# Tuning an antibody Fv against a bacterial DUF1844 domain-containing protein

Target sequence: MSDKQPQMDLFQGLIVSLAAGVMQHLGKTLNPVTNKVEKNLPAAQATIDMLDMLAEKTKGNLSASEEKLLKGVLAELKLNYVETLNEKGASDDEPEAPKADASTESAD

Starting Fv: VH: QVQLQQSGPRLVRPSQTLSLTCAISGDSIDRFMIAWSWIRQSPSRGLEWLGRTYGFLSGWNDYAVSVKSRITVNPDTSRNQFTLQLNSVTPEDTALYYCARGLGNVVLKGLAYWGQGTLVTVSS VL: QSALTQPASVSGSPGQSITISCTGTSSDVVVIEYVSWYQQHPDKAPKVLLYDVSKRPSGVSSRFSGSKSGNTASLTISGLQAEDQADYHCSSINSGNIRVFGGGTKLTVL

Co-folded model of the target and the binder:
Amino acid sequence: MSDKQPQMDLFQGLIVSLAAGVMQHLGKTLNPVTNKVEKNLPAAQATIDMLDMLAEKTKGNLSASEEKLLKGVLAELKLNYVETLNEKGASDDEPEAPKADASTESAD
Amino acid sequence: QVQLQQSGPRLVRPSQTLSLTCAISGDSIDRFMIAWSWIRQSPSRGLEWLGRTYGFLSGWNDYAVSVKSRITVNPDTSRNQFTLQLNSVTPEDTALYYCARGLGNVVLKGLAYWGQGTLVTVSS
Amino acid sequence: QSALTQPASVSGSPGQSITISCTGTSSDVVVIEYVSWYQQHPDKAPKVLLYDVSKRPSGVSSRFSGSKSGNTASLTISGLQAEDQADYHCSSINSGNIRVFGGGTKLTVL
Repeated sequence: MSDKQPQMDLFQGLIVSLAAGVMQHLGKTLNPVTNKVEKNLPAAQATIDMLDMLAEKTKGNLSASEEKLLKGVLAELKLNYVETLNEKGASDDEPEAPKADASTESAD
Repeated sequence: QVQLQQSGPRLVRPSQTLSLTCAISGDSIDRFMIAWSWIRQSPSRGLEWLGRTYGFLSGWNDYAVSVKSRITVNPDTSRNQFTLQLNSVTPEDTALYYCARGLGNVVLKGLAYWGQGTLVTVSS
Repeated sequence: QSALTQPASVSGSPGQSITISCTGTSSDVVVIEYVSWYQQHPDKAPKVLLYDVSKRPSGVSSRFSGSKSGNTASLTISGLQAEDQADYHCSSINSGNIRVFGGGTKLTVL
């Protein structure tokens, strides 16, 4: 079977795999085993810690593009983690645009 | 305002590769974890989601099982666009093709921004 | 085969309320709490009406509302108007994070 997708190098593939895991633990994709949305903030934090460890262990040994990828992914995952944590006592954290709901509800 | 503008040929011969482009304005293809999708519509199949790319990383894609062996979706960060390639087309691939962006970085949510549609006919 | 089933058509008179159902029908798990709904007029791209079952984006009339029960999501259009005559599609995520659409429902305003 011919697959035309670009080959992902091993470093890029590892970073993508860990980022996908964090997003799944933040409830942004399905758990592939259960096919359910299952938030697990401790597992998300542990995976982010893994990426922090990778950043430390690879200091001075990454290409410019690899360093940009890892730093960017870490920053975005930490932001998403905090956003999820701050909304755990409320509903879904997707930007539902609260004023959008209010404006559409008041339409006469 | 996010806008999606499609381009590509409207007639493709059987066994050839269908290629379409979706150009993005008001957003960046490489925004973290934003998914960029292709959907098609035909009278016999209705709306059919084909696949997505996560544009910040060109190798990260999800594809519908029905087309997985023939489809490639590629981001192009230098042109702020993404492409659909569907190999070995038959007349059953005749459809109105749309590109779309998801709602935020949550793949579970709906498709909020849609291109204008491109009718592609597969015929000799 | 579609993992989401919709009625092929519904009809109603101006001022009435109508409801369109969207039911998971395959052994694949469909995440009903993330159903989104789209309105499509002839020769136009689909326009999102609702996401997360019941949430409305900016600019969508409050006449459009959504609910779920069990494995079924429902779109309700209250105060039916002539411009509501369109096709309506539901969508959600299925196994493997694959997006699926229902077969669509043609709404006729009598």

The site combined a helical surface with neighboring loops. In the starting design, VH CDR-H1 and CDR-H2 rested against helical target residues, including V16, A20, M23 and L77. VH CDR-H3 joined VL CDR-L1 and CDR-L3 around the target loop carrying K28, T29, L30 and V37, and also reached an acidic stretch near target E94.

Every structure and outcome here reflects how a model pictured the interface, and none was measured in a laboratory. Each round compared one replacement with the parent, meaning the best design up to that point. Residues are numbered sequentially along each chain, with antibody residues marked VH or VL.

## Around the target's K28 to V37 loop

For VL N97V, in CDR-L3, predicted binding was lower in round 1. The asparagine had lain against target T29 and L30 and hydrogen-bonded to the L30 backbone. A valine side chain cannot make that bond, which may explain the decline, although the variant gave no dependable pose to inspect. The parent was kept.

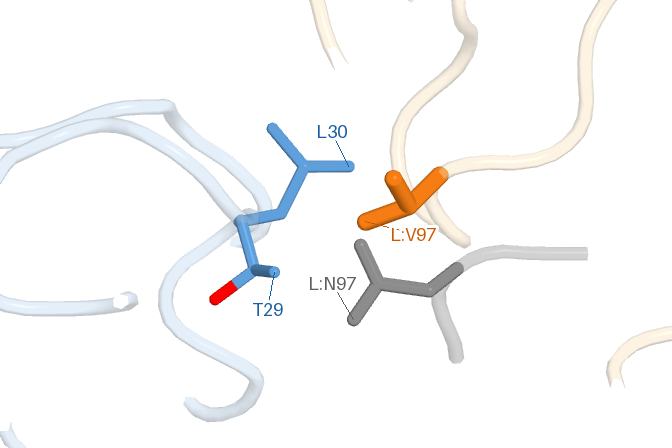
VL N97V beside target T29 and L30, with the old side chain in gray, the new one in orange and target residues in blue. In every panel, a dashed line is a polar contact in that particular model; the discussion ignores those that don't recur across predictions.

Round 2 concerned VH L108P, in CDR-H3, and modelled binding worsened. The leucine had nestled against target K28, T29 and L30, while the proline variant could not be placed with confidence. Proline has less reach and restricts the backbone, so it probably cost packing, loop shape or both. Leucine stayed.

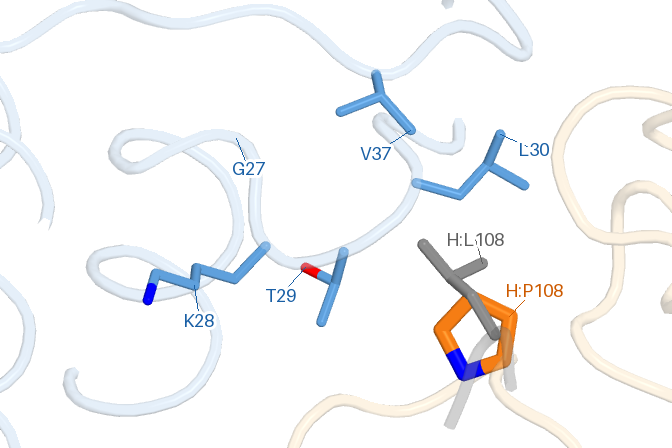
VH L108P with target G27, K28, T29, L30 and V37.

Set against the parent in round 3, VH V106W, also in CDR-H3, was predicted to bind worse. Valine had fitted against target K28, and no reliable arrangement emerged with tryptophan. The large indole ring may have lacked room where the antibody and target loops ran close together. The replacement was dropped.

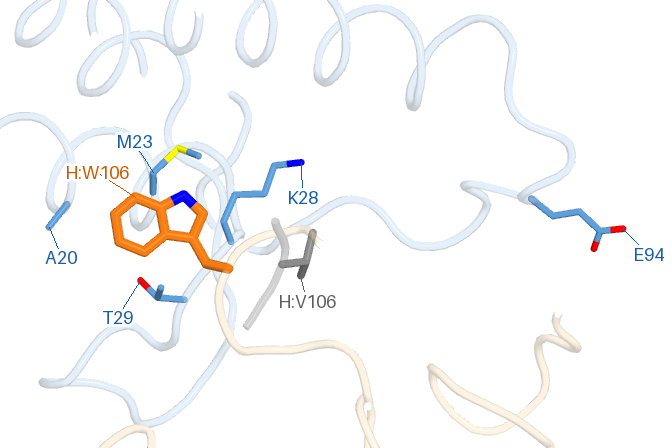
VH V106W with target A20, M23, K28, T29 and E94.

In round 4, the computed effect of VL N94A, in CDR-L3, was favorable. Both asparagine and alanine only grazed target L30, so direct contact did not explain the gain. The pose shifted, however, and the backbone of VL G96 gained a hydrogen bond to target N35. Alanine may have helped indirectly by letting CDR-L3 settle differently. This variant became the parent.

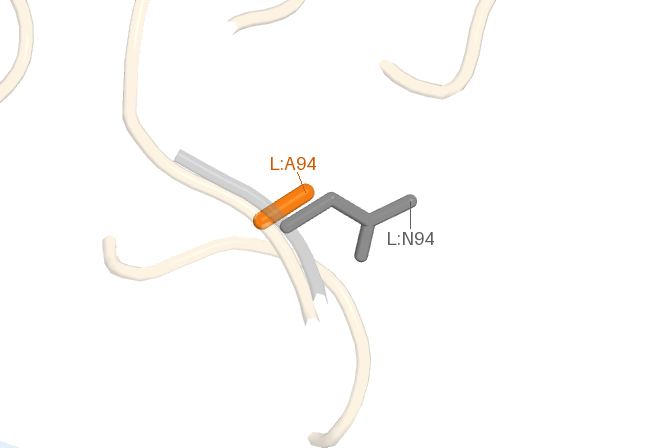
VL N94A, with no target residue near enough to be drawn.

The thing to know about VL Y34G, the CDR-L1 replacement of round 5, is that it greatly weakened the predicted interaction. The tyrosine had leaned on target V37, and the glycine variant yielded no trustworthy pose. Glycine removes the whole aromatic side chain and loosens the backbone, so both hydrophobic cover and local support were plausibly lost. Tyrosine was retained.

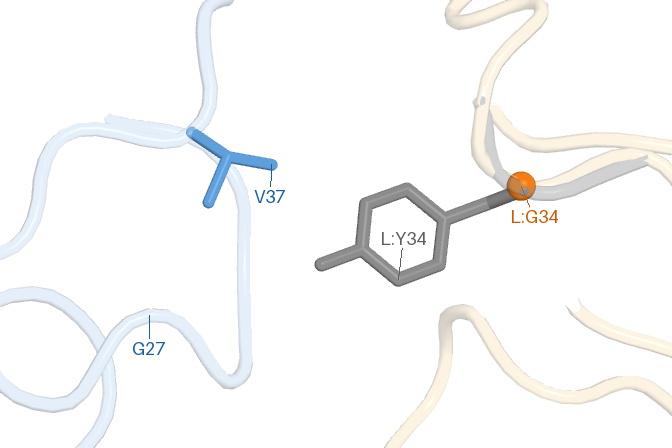
VL Y34G laid onto the earlier design's pose, with target G27 and V37.

## The helical face and the acidic stretch

For VH G59I, in CDR-H2, predicted binding was higher in round 6. Glycine had scarcely reached target M8, whereas isoleucine packed against target V16. A branched hydrocarbon suits a valine exposed on a helix, and it likely extended the nonpolar patch formed by VH L57 and W60. The replacement was carried forward.

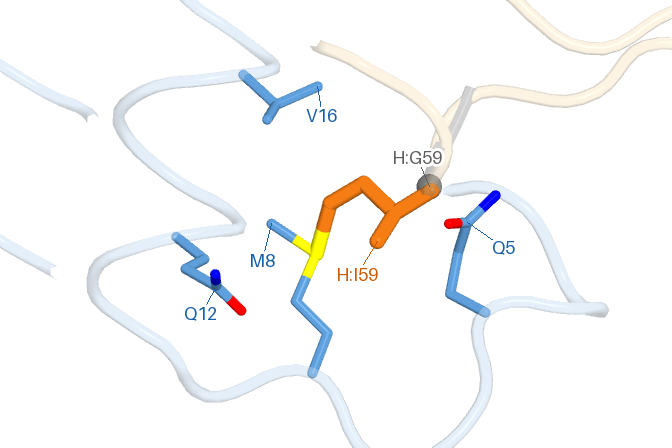
VH G59I with target Q5, M8, Q12 and V16, the old binder laid onto the new pose.

Round 7 turned to VH G104R, in CDR-H3, and modelled binding worsened. Glycine had only brushed target D93. Arginine formed a salt bridge with target E83, and in the shifted pose VL Y51 met target E94. But VH N105 lost its hydrogen bonds to target K28 and N80, and VH V107 lost its backbone pairing with target K28. The new charge pair apparently could not repay the disturbance to CDR-H3, and the parent stood.

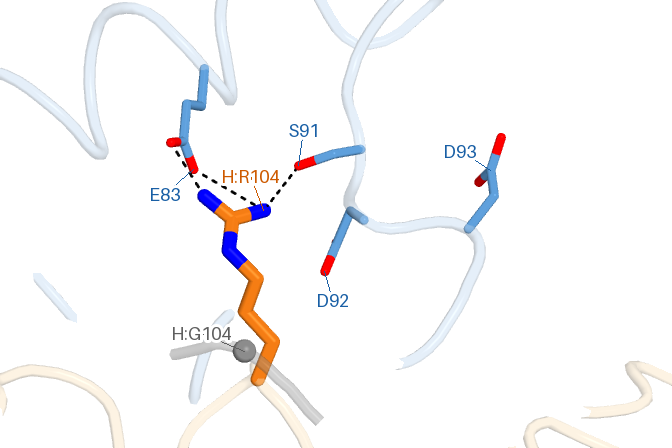
VH G104R with target E83, S91, D92 and D93.

## The VL side of the interface

Compared with the parent in round 8, VL I93Y, in CDR-L3, came out worse in the prediction. Isoleucine had pressed against target L30, but tyrosine hardly touched it. The pose moved, and VH L108 lost its packing against target V37. The bulkier ring seemed to fit this nonpolar cluster less well than a compact aliphatic group, and isoleucine remained.

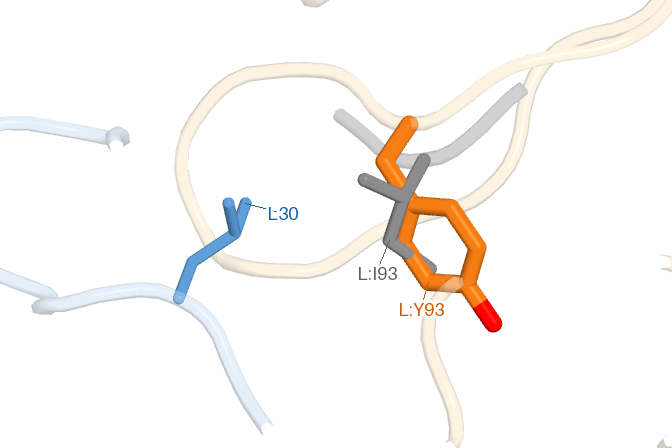
VL I93Y beside target L30.

In round 9, the computed effect of VL S95Q, in CDR-L3, was roughly neutral. Serine had made glancing contact with target N35, and the longer glutamine packed against it as the pose adjusted. Ordering a flexible polar side chain has a cost, which may have offset the closer contact. The replacement was not adopted.

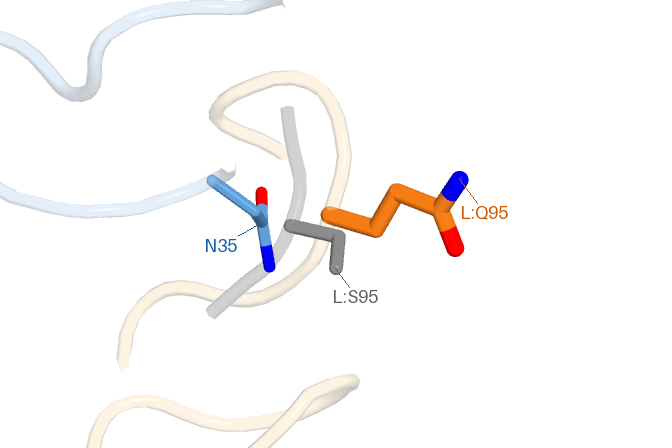
VL S95Q beside target N35.

The point about VL Y51H, a framework replacement in round 10, is that it left the predicted interaction about the same. Tyrosine had hydrogen-bonded to target E94 and rested on target P95, while histidine held no consistent contact. The pose changed, and VH F56 also left target G72. These losses did not account for the even result, though they suggested that the contacts involved contributed little. The parent kept its tyrosine.

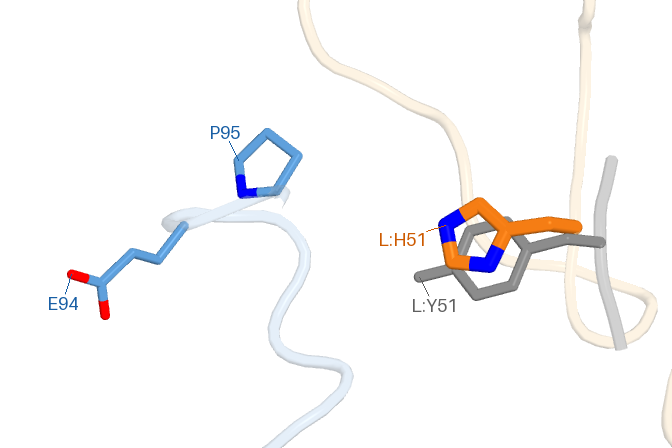
VL Y51H with target E94 and P95.

## The VH loops, from center to rim

For VH M33F, in CDR-H1, predicted binding was higher in round 11. Methionine had contacted target M23, and phenylalanine kept that contact while adding target T29. Its flat, rigid ring plausibly spanned the gap between helix and loop. Elsewhere, VH R31 gained a salt bridge with target D92 and VH A112 met target P95, while VH F56 lost contact with target G72, so the benefit may not have been wholly local. This became the new parent.

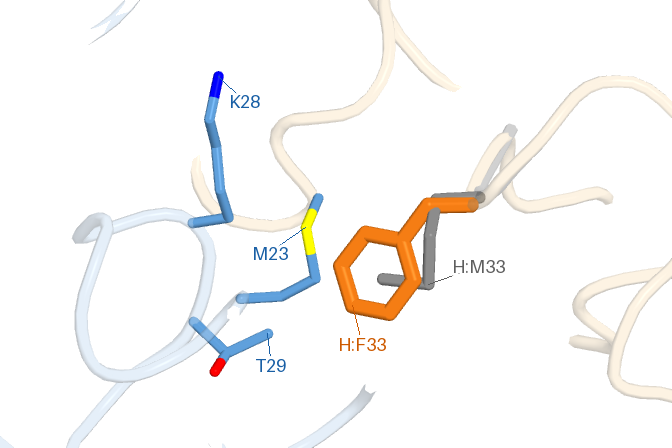
VH M33F with target M23, K28 and T29.

Round 12 brought VH A112L, in CDR-H3, and modelled binding declined. Both side chains sat against target P95, so leucine found no new partner, and the pose shifted. The contacts offered no clear cause, although extra bulk near the base of CDR-H3 may have nudged the Fv into a poorer fit. Alanine stayed.

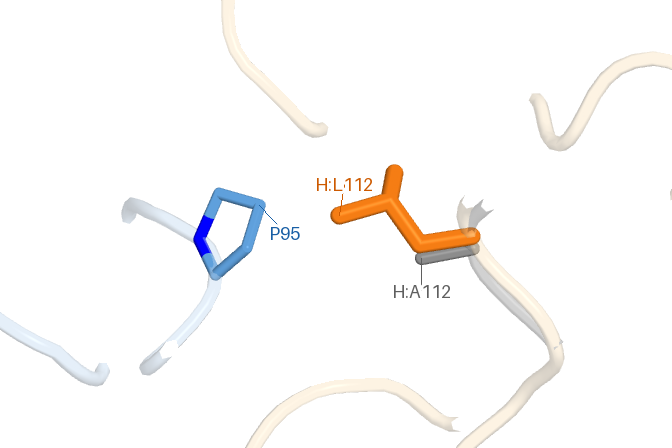
VH A112L beside target P95.

Relative to the parent in round 13, VH V106S, in CDR-H3, was predicted to bind better. Serine preserved valine's contact with target K28 and added a hydrogen bond to its backbone. In the shifted pose, VH F33 also reached target K28. The gain came despite losing the VH R31 salt bridge to target D92, the VH N105 hydrogen bond to target K28 and the VH A112 contact with target P95. Together with the tryptophan result, this suggested a tight position suited to a small side chain able to bond with the target backbone. Serine was carried forward.

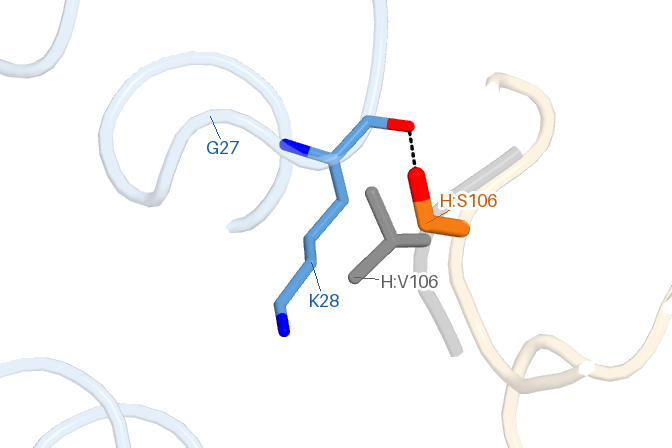
VH V106S with target G27 and K28.

In round 14, the computed effect of VH S58G, in CDR-H2, was essentially nil. Neither residue touched the target consistently. As the pose moved, VH Y113 gained a hydrogen bond to the backbone of target E96, and VL S95 lost its packing against target N35. These changes may have balanced out or simply mattered little. The parent was unchanged.

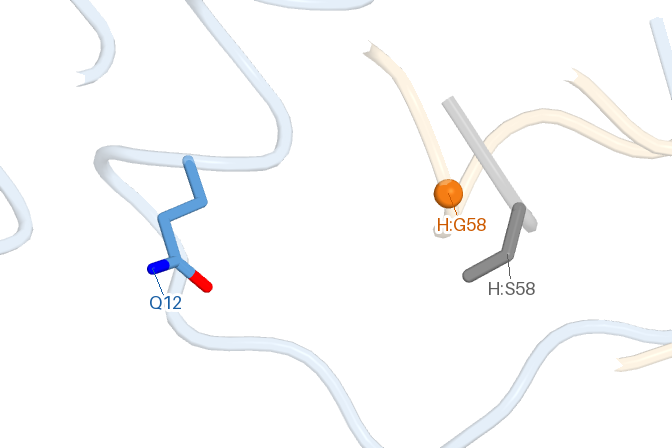
VH S58G near target Q12.

What to note about VH Y113L, at the end of CDR-H3 in round 15, is that it left predicted binding much as it was. Tyrosine had only skimmed target E96 and P98, and leucine made no lasting contact in the altered pose. This rim position probably had little to lose, and the replacement was not kept.

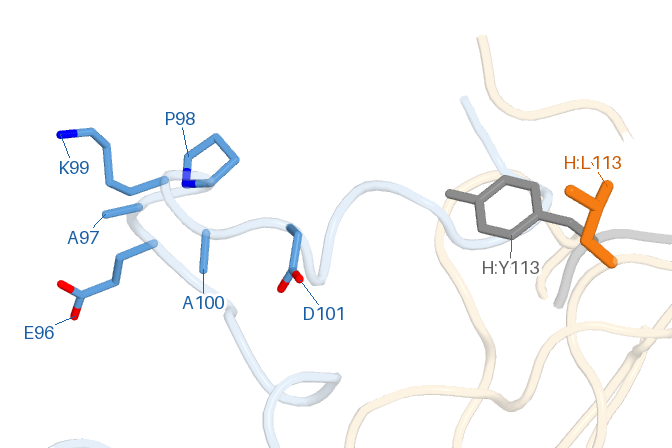
VH Y113L with the target stretch from E96 to D101.

## The whole interface

The best design in the series was the one from round 13, combining VL N94A with VH G59I, M33F and V106S. Its predicted binding ranked far above that of the start, and its interface was modelled with confidence.

Final Fv: VH: QVQLQQSGPRLVRPSQTLSLTCAISGDSIDRFFIAWSWIRQSPSRGLEWLGRTYGFLSIWNDYAVSVKSRITVNPDTSRNQFTLQLNSVTPEDTALYYCARGLGNSVLKGLAYWGQGTLVTVSS VL: QSALTQPASVSGSPGQSITISCTGTSSDVVVIEYVSWYQQHPDKAPKVLLYDVSKRPSGVSSRFSGSKSGNTASLTISGLQAEDQADYHCSSIASGNIRVFGGGTKLTVL

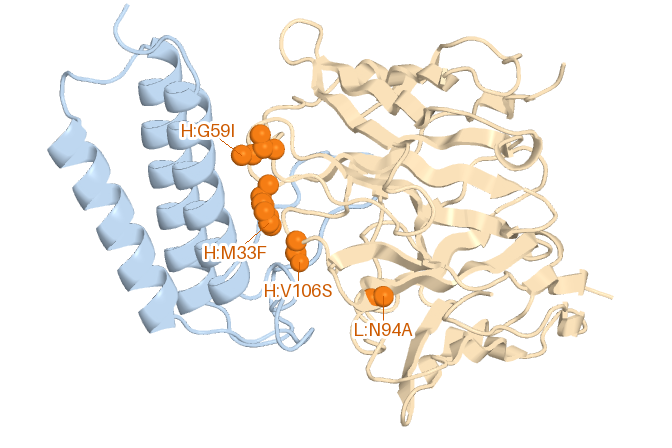
The whole final complex, with the target in pale blue, the binder in pale orange and side chains that differ from the start as orange spheres.

On the target's helices, the predictions favored aromatic and aliphatic side chains. VH F32 covered target M23, E76 and L77, and VH F33 linked target M23 to K28 and T29. In CDR-H2, VH F56 lay on target L69 and V73, VH L57 and I59 on target V16, and VH W60 on target A20.

Along the target's K28 to V37 loop, they favored backbone hydrogen bonds surrounded by nonpolar packing. The small polar VH S106 and the backbone of VH V107 bonded to target K28, and the amide-bearing VL N97 to target L30, while VH N105 bonded to target N80 nearby. VH L108 and VL V31, Y34 and I93 together enclosed target L30 and V37. A small alanine at VL 94 accompanied the bond from VL G96 to target N35.

The predictions argued against large side chains at VH 104, 106 and 112 or VL 93, proline at VH 108, and removing the VL Y34 ring or the VL N97 amide. Contacts with the target's acidic stretch appeared more expendable, and the modelled ranking did not reward a new salt bridge that came at the expense of CDR-H3's hydrogen bonds.